Interviewer: A phenylalanine sits on a loop at the binding site of our target, the ferrous iron transporter FeoA-like domain-containing protein from Halieaceae.

The target is: MWSLRKGEGGVIAGFDDILADHYRVRLMEMGFHPGETVSCLQAPAFGSPKVFRVSNTIFSLDDEVASHIKLESHDT

The starting antibody Fv is: VH: QVQLVQSGAEVKKPGSSVKVSCKASGGSFIAHNFSWVRQAPGQGLEWMGGIYPLFDIANYAQKFQGRVTITADESTSTAYMELSSLRSEDTAVYYCARNDNAALALAFWGQGTLVTVSS VL: DIVMTQSPDSLAVSLGERATINCKSSQSLLSEDGDDSYLAWYQQKPGQPPKLLIYWGSSRASGVPDRFSGSGSGTDFTLTISSLQAEDVAVYYCQQNVNRRWTFGQGTKVEIK

The predicted pose of the binder on its target:
């Protein structure tokens, strides 16, 4: 998910294996489910958080969070 | 409505530590970044650091690295800032602030906590 | 760290006249695609916490009067108060949020002439 540039989107496939279970539960409770669509609304040139839309909710996530969220899209 | 309520004013001696609390209400605590910003008397704003409670991730300004610890307690929706090895130049008002995710800017501010460091 | 420099340090303006505050960054605040600037403006009245006025260089925060406008891009930014009111007496700060180590300008005090 962190690799998305402004205007790019994807579909959540899941989470990486190193993510602790309780963090995964928190993300799921906030709507980060496999099959949900995401889009990147803003992307800074440096390591500041990116702004994402997940369904109808806006989140501000840094690389240490968004890098643990896997997307299905890889070729388009 | 989002509200940030900070702990009361403190008077400290040089070399001691202070821990300021910031209780948040109105909105998701873990899904937002919280920053600590201080202002010495007659001076400008100085960003000290911030925390993202979702993953317990804290970032610090280089000036404060090693002296400041920022934490969050999800069960009480409270962010904390602890500043150690206090000096007289640490006398300031300490603000907590929460971002707006869409604006990526500090949209909500606490009332401030005056910390006075005197010998 | 990105240094934010405001000018002037203080400004006296007659009621109803235009106030202009400049902010310059030591590095570009542009997004990766070059469309947006990661700059905010804050107002601080005496005895109060700061208040967000402008984000993304030019977007007005909710409840901020139309007389406040932000402009500029990249490294050079301007906050304009088109018709100064008595309640606009404050210190104004620019702030960059393009990286993880956010920095404020030194502030510009606006007074009535």
């Amino acid at each position: 998910m962190w690799s998305l540039r402004k205007g790019e989107g994807g579909v959540i496939a899941g989470f990486d294996d190193i993510l602790a279970d309780h963090y995964r539960v928190r993300l799921m409770e906030m709507g980060f489910h496999p099959g949900e669509t995401v889009s990147c609304l803003q992307a800074p040139a440096f390591g500041s958080p990116k702004v994402f839309r997940v369904s109808n909710t806006i989140f501000s996530l840094d690389d240490e969070v968004a890098s643990h969220i896997k997307l299905e899209s890889h070729d388009t | 409505q989002v509200q940030l309520v900070q702990s009361g004013a403190e008077v400290k001696k040089p070399g001691s530590s202070v821990k300021v609390s910031c209780k948040a209400s109105g909105g998701s605590f873990i899904a937002h970044n919280f920053s600590w910003v201080r202002q010495a008397p007659g001076q400008g704003l100085e960003w000290m650091g911030g925390i993202y409670p979702l993953f317990d991730i804290a970032n610090y300004a280089q000036k404060f690295q090693g002296r400041v610890t920022i934490t969050a307690d999800e069960s009480t929706s409270t962010a904390y800032m602890e500043l150690s090895s206090l000096r007289s130049e640490d006398t300031a008002v300490y603000y907590c602030a929460r971002n707006d995710n869409a604006a990526l800017a500090l949209a909500f501010w606490g009332q401030g906590t005056l910390v006075t460091v005197s010998s | 760290d990105i240094v934010m420099t405001q000018s002037p340090d203080s400004l006296a303006v007659s009621l109803g006249e235009r106030a202009t505050i400049n902010c310059k960054s030591s590095q570009s605040l542009l997004s990766e695609d070059g469309d947006d600037s990661y700059l905010a403006w804050y107002q601080q009245k005496p005895g109060q916490p700061p208040k967000l006025l402008i984000y993304w260089g030019s977007s007005r925060a909710s409840g901020v009067p139309d007389r406040f406008s932000g402009s500029g891009s990249g490294t050079d930014f301007t906050l304009t108060i088109s018709s100064l009111q008595a309640e606009d007496v404050a210190v104004y700060y620019c702030q960059q949020n393009v990286n993880r180590r956010w920095t404020f300008g030194q502030g510009t005090k606006v007074e009535i002439k």

How should we read what follows?

Designer: Every structure and effect here comes from computation, so each is plausible but untested by experiment. HC and LC mark the antibody's heavy and light chains, each numbered sequentially, and unprefixed residues belong to the target. The parent is the best design so far.

Interviewer: Take HC Y52R, HC L54F and LC L30A. The tyrosine hydrogen-bonds to the S60 backbone and touches L61 and V65, HC L54 meets R26 and M30, and LC L30 grazes A45. What happens?

Designer: Computed binding goes down, so the parent stays. No reliable pose emerges, though charge and bulk may fit poorly on this largely nonpolar patch.

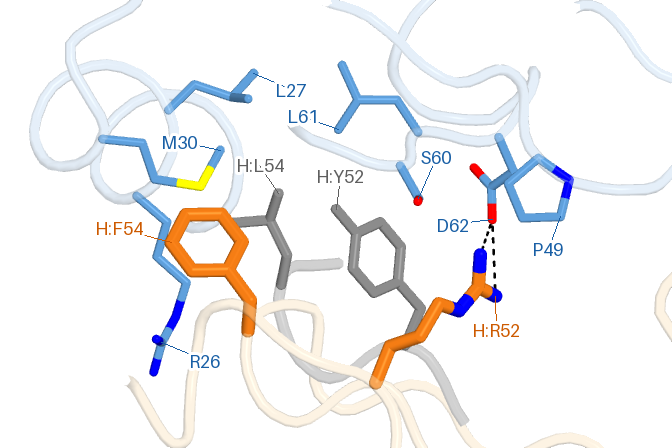
HC L54F and HC Y52R near R26, M30 and S60, with old side chains gray, new ones orange and target residues blue. In every panel, a dashed line is a polar contact in that particular model; a bond that most other predictions lack is treated as absent in the text.

Interviewer: What about HC H32N, HC N99Q and LC E32D? The histidine has no steady partner, the asparagine brushes S60, and the glutamate touches A45 and pairs backbones with A43.

Designer: The prediction hardly moves, and we keep the parent. HC Q99 hydrogen-bonds to S60 while the A43 backbone bond disappears, perhaps an even trade.

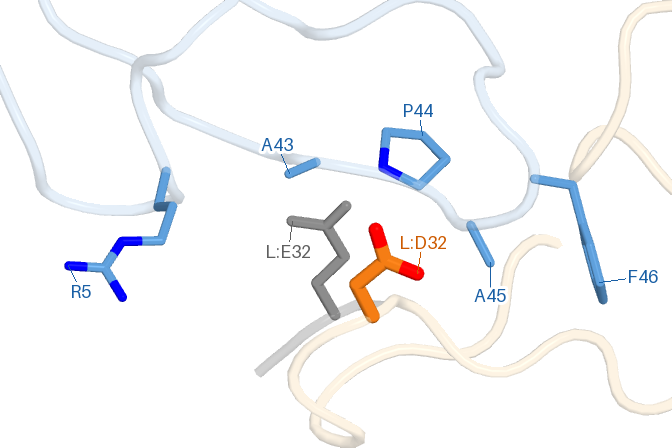
LC E32D beside A43, P44 and A45.

Interviewer: And HC F55G, HC L104K and LC R100Y? HC F55 nestles among L19, Y23, L27, V65 and H68, the leucine covers P49 and V51, and the arginine bonds to the G47 backbone.

Designer: This is expected to hurt badly, and is dropped. The pose is uncertain, but glycine probably empties a hydrophobic pocket, and lysine may bring charge against nonpolar residues.

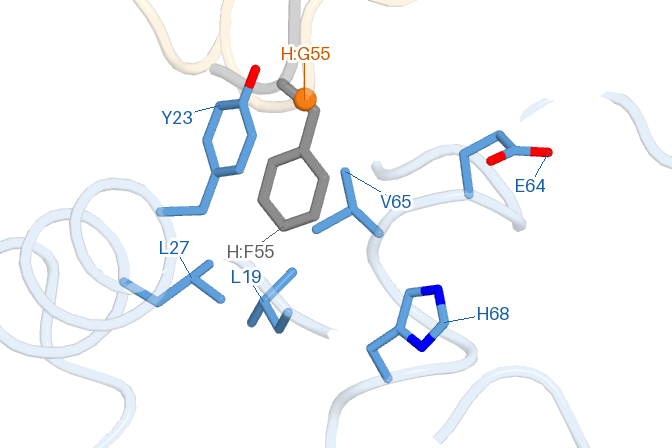
HC F55G among L19, Y23, L27 and V65.

Interviewer: Suppose we combine LC E32Q, LC D33E and LC R100D. The old residues hold the A43 backbone, K6 and the G47 backbone, respectively.

Designer: Computed binding falls, so the parent stands. Without a dependable pose, contacts cannot tell us why.

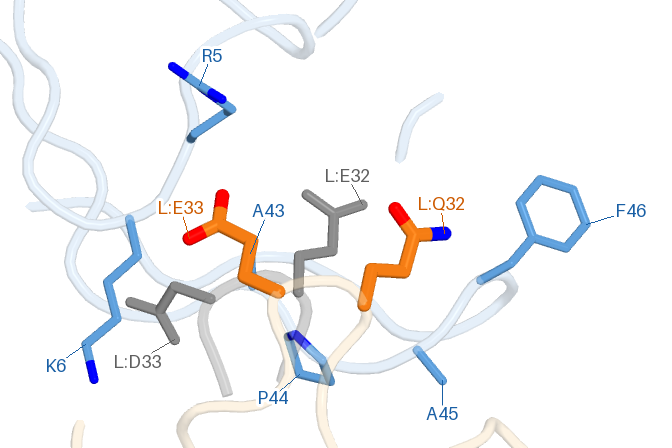
LC E32Q and LC D33E near K6 and A43.

Interviewer: How do LC Q27L, LC D33Y and LC W56Y fare? The glutamine has no stable contact, the aspartate salt-bridges K6, and the tryptophan rests on Q42.

Designer: They look neutral and aren't kept. LC Y33 hydrogen-bonds to R5 and lies against it, possibly offsetting the lost bridge, while LC Y56 still covers Q42.

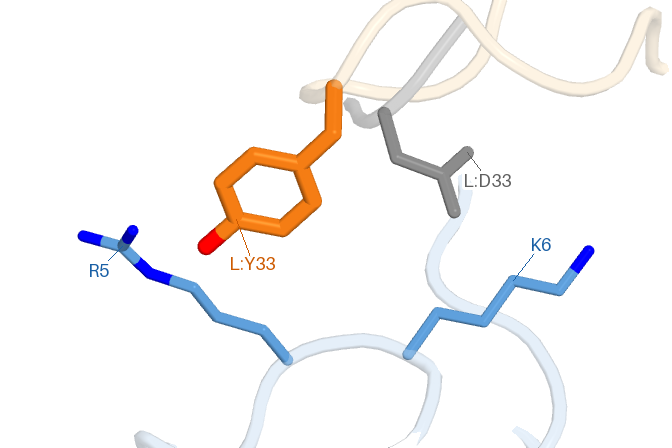
LC D33Y beside R5 and K6.

Interviewer: Consider HC I57T, LC S31D, LC N99S and LC R100K. The isoleucine touches E64, the serine skims A43 through A45, the asparagine leans on F46, and the arginine bonds to G47.

Designer: Together they are expected to help, making this the new parent. LC D31 salt-bridges K6, while LC K100 bridges D63 and pairs backbones with F46. The other two keep their partners. Complementary charges likely contribute, though no mutation is isolated.

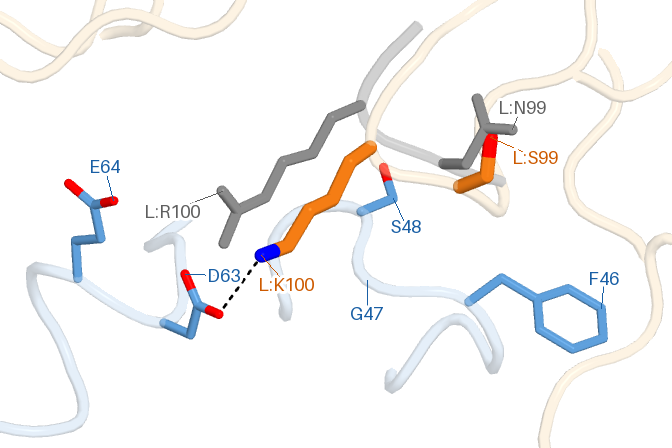
LC R100K and LC N99S near F46, G47 and D63.

Interviewer: From there, what do HC A31K, HC T57K and LC N97T do? The alanine just reaches M30 and F59, the threonine contacts E64, and the asparagine's backbone bonds to S48.

Designer: Computed binding stays level, and so the parent remains. HC K31 lies against M30 and F59, HC K57 salt-bridges E64, and the S48 bond survives. The cost of ordering flexible lysines may cancel the gains.

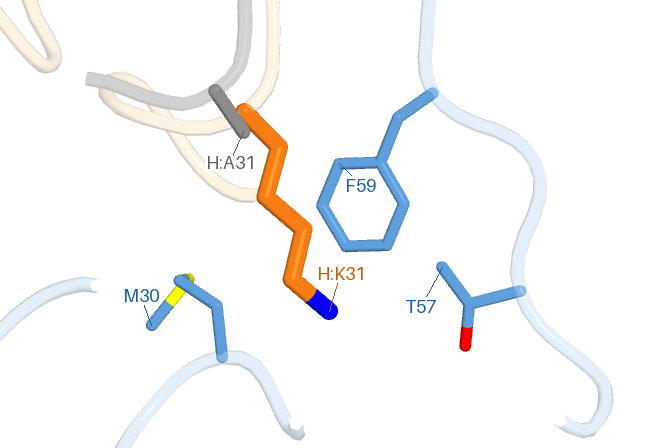
HC A31K beside M30 and F59.

Interviewer: What of HC I30F, HC L54M and LC D36N? Both heavy-chain residues touch R26 and M30, the leucine also meets L27 and V65, and the aspartate engages K6 and Q42.

Designer: They are expected to hurt, so we leave them. Both heavy-chain positions lose M30, and LC N36 keeps only Q42. Poorer packing along the helix could be responsible, perhaps with the missing K6 contact.

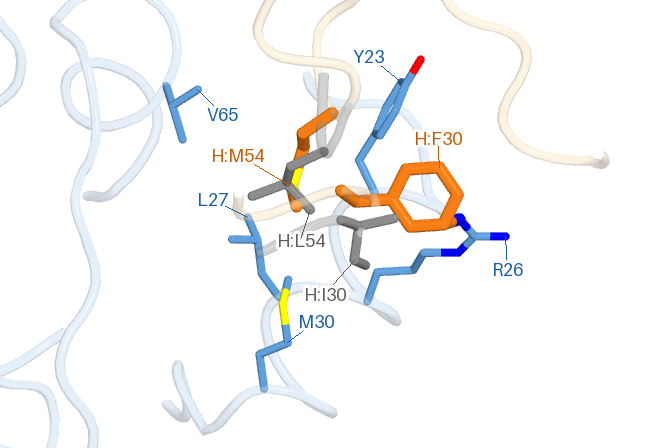
HC L54M and HC I30F near Y23, R26 and M30.

Interviewer: Then come HC Y52L, HC F55L and LC D35K. The tyrosine holds S60, L61 and V65, the phenylalanine occupies the pocket by L19 and Y23, and the aspartate grazes K6.

Designer: Computed binding goes up sharply, and all three carry forward. HC L55 fills the pocket, reaching L27, HC L52 touches V65, and LC K35 has no steady partner. HC N33 now hydrogen-bonds to the S60 backbone, and HC D56 to Y23. Smaller hydrophobic side chains may let the loop settle, but the credit belongs to the set.

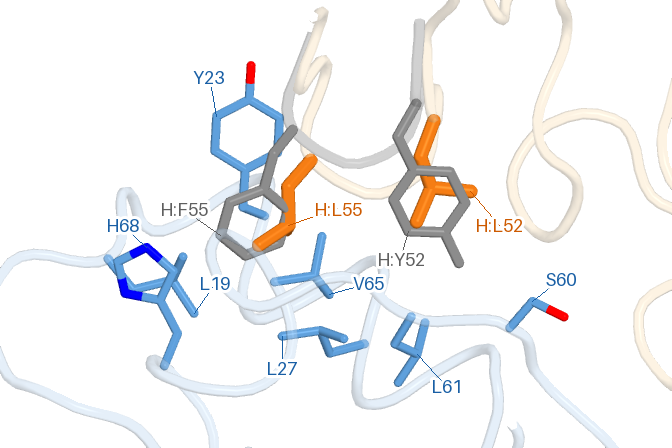
HC F55L and HC Y52L near Y23, L27, S60 and V65.

Interviewer: How about HC D56M, HC T57D, LC Y38A and LC W56N? The aspartate holds Y23 and R26, and the threonine touches E64 and V65. Both aromatics meet Q42, the tyrosine also A43 and P44.

Designer: Little change is predicted, and the parent is retained. HC M56 and LC A38 largely let go, and HC D57 sits near the like-charged D62. New hydrogen bonds, from LC N56 to Q42 and HC N59 to D62, may compensate.

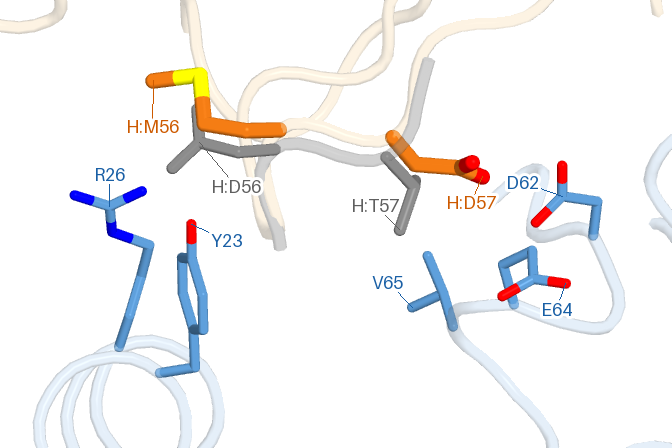
HC T57D and HC D56M near Y23, R26 and D62.

Interviewer: And HC P53E, LC Q27I and LC K100Q? The proline's backbone bonds to R26, the glutamine brushes F46, and the lysine holds F46 and D63.

Designer: Computed binding drops steeply, so none is kept. LC I27 gains packing against F46, but the R26 bond and D63 bridge vanish. Those losses may matter, as may the loss of proline's stiffness.

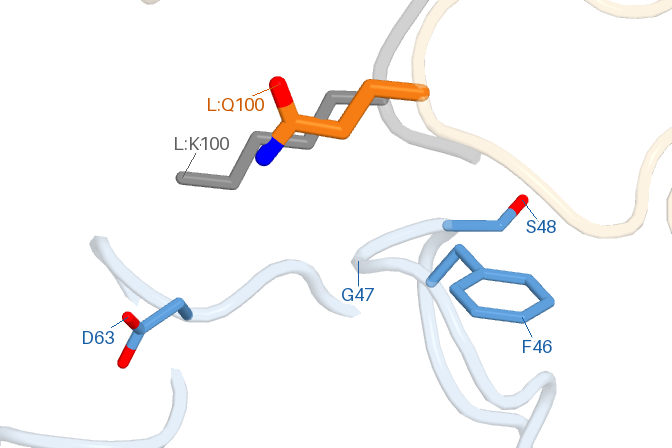
LC K100Q beside F46, G47 and D63.

Interviewer: Take HC A102V, LC S28D, LC Y38F and LC S99P. The alanine contacts I58, both serines adjoin F46, and the tyrosine hydrogen-bonds to Q42 and the A43 backbone.

Designer: This design is expected to hurt greatly and is set aside, with no trustworthy pose. Since a design carrying LC Y38A holds level, crowding by valine or distortion by proline seems a likelier cause than the missing hydroxyl.

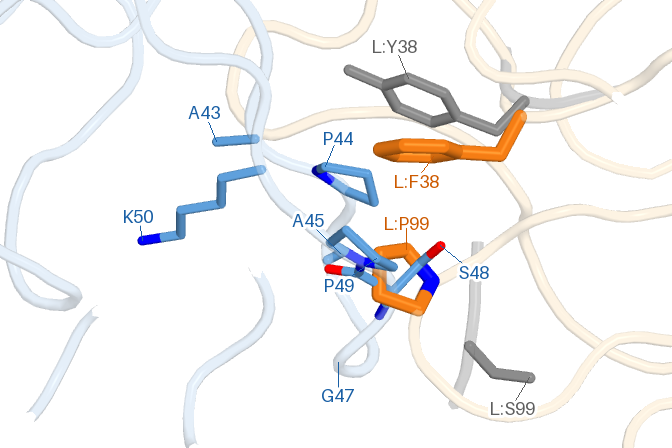
LC Y38F and LC S99P, overlaid on the parent's pose, near A43, P44 and G47.

Interviewer: What follows from HC A58T, LC D36T and LC N97S? The alanine skims E64, the aspartate engages K6 and Q42, and the asparagine's backbone bonds to S48.

Designer: Computed binding goes up, giving a new parent. LC T36 hydrogen-bonds to K6, and the other two keep their contacts. With a salt bridge gone, along with hydrogen bonds from HC N101 to S60, the contacts don't explain the gain.

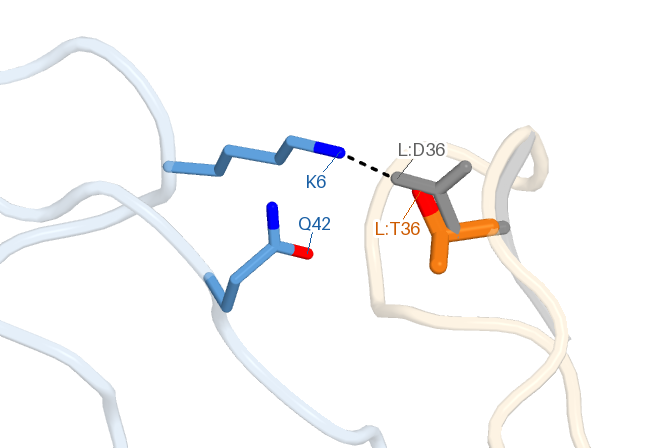
LC D36T beside K6 and Q42.

Interviewer: What about HC I30Y, LC L30R and LC T36Q? The isoleucine rests on R26 and M30, the leucine grazes A45, and the threonine bonds to K6.

Designer: The expected effect is neutral, so the parent stays. HC Y30 adds a hydrogen bond to R26 as HC E74 loses its bridge there, and LC Q36 switches to Q42. These exchanges probably balance.

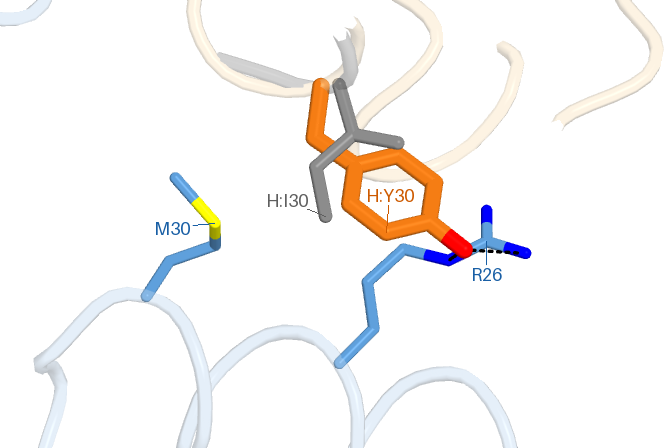
HC I30Y beside R26 and M30.

Interviewer: And HC P53Q, HC L54W, HC N101I and LC L30F? The proline bonds to R26, HC L54 touches R26 and L27, the asparagine lies along I58 through S60, and LC L30 brushes A45.

Designer: Computed binding goes down. The tryptophan spreads to M30, F32, F59 and L61, but HC Q53 releases R26, and HC I101 lacks the asparagine's hydrogen bond to the I58 backbone. Extra packing apparently cannot repay such losses.

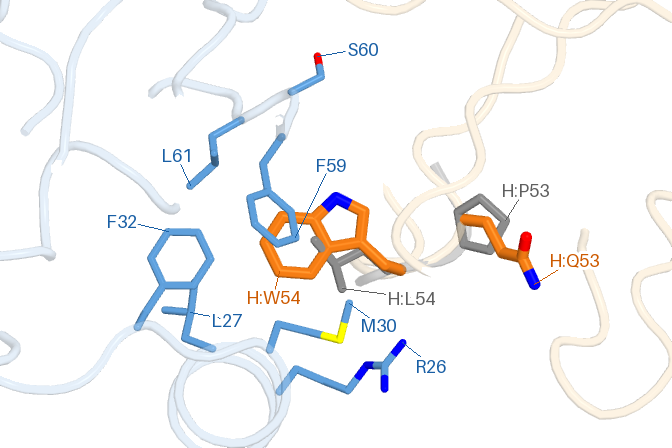
HC L54W and HC P53Q near R26, M30 and F59, with the parent overlaid on the new pose.

Interviewer: Which design comes out best overall?

Designer: The current parent, predicted to bind far better than the start, with a confidently modelled interface. It carries HC Y52L, HC F55L, HC I57T, HC A58T, LC S31D, LC D35K, LC D36T, LC N97S, LC N99S and LC R100K.

Its sequence is: VH: QVQLVQSGAEVKKPGSSVKVSCKASGGSFIAHNFSWVRQAPGQGLEWMGGILPLLDTTNYAQKFQGRVTITADESTSTAYMELSSLRSEDTAVYYCARNDNAALALAFWGQGTLVTVSS VL: DIVMTQSPDSLAVSLGERATINCKSSQSLLDEDGKTSYLAWYQQKPGQPPKLLIYWGSSRASGVPDRFSGSGSGTDFTLTISSLQAEDVAVYYCQQSVSKRWTFGQGTKVEIK

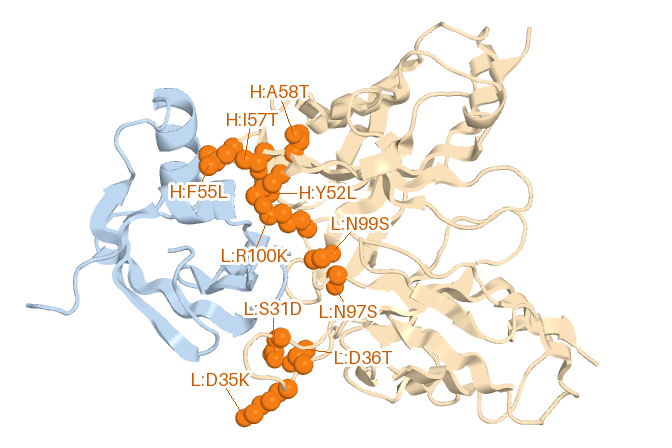
The whole final complex, with the target pale blue, the binder pale orange and changed side chains as orange spheres.

Interviewer: So what does this target want?

Designer: The predictions favor leucines at HC 52, 54 and 55, around the hydrophobic patch of L19, Y23, L27 and V65. They favor acids at HC 56 facing R26 and LC 31 facing K6, and lysine at LC 100 facing D63. Hydrogen bonds involving backbone run through the interface: HC P53 to R26, HC N33 and HC N101 to the strand from I58 to S60, and LC 97, 98 and 100 to the F46 loop.

Because the mutations come in groups, the warnings are tentative. The predictions argue against glycine at HC 55, replacing HC P53 or HC L54, removing the positive charge at LC 100, and assuming that extra bulk will help.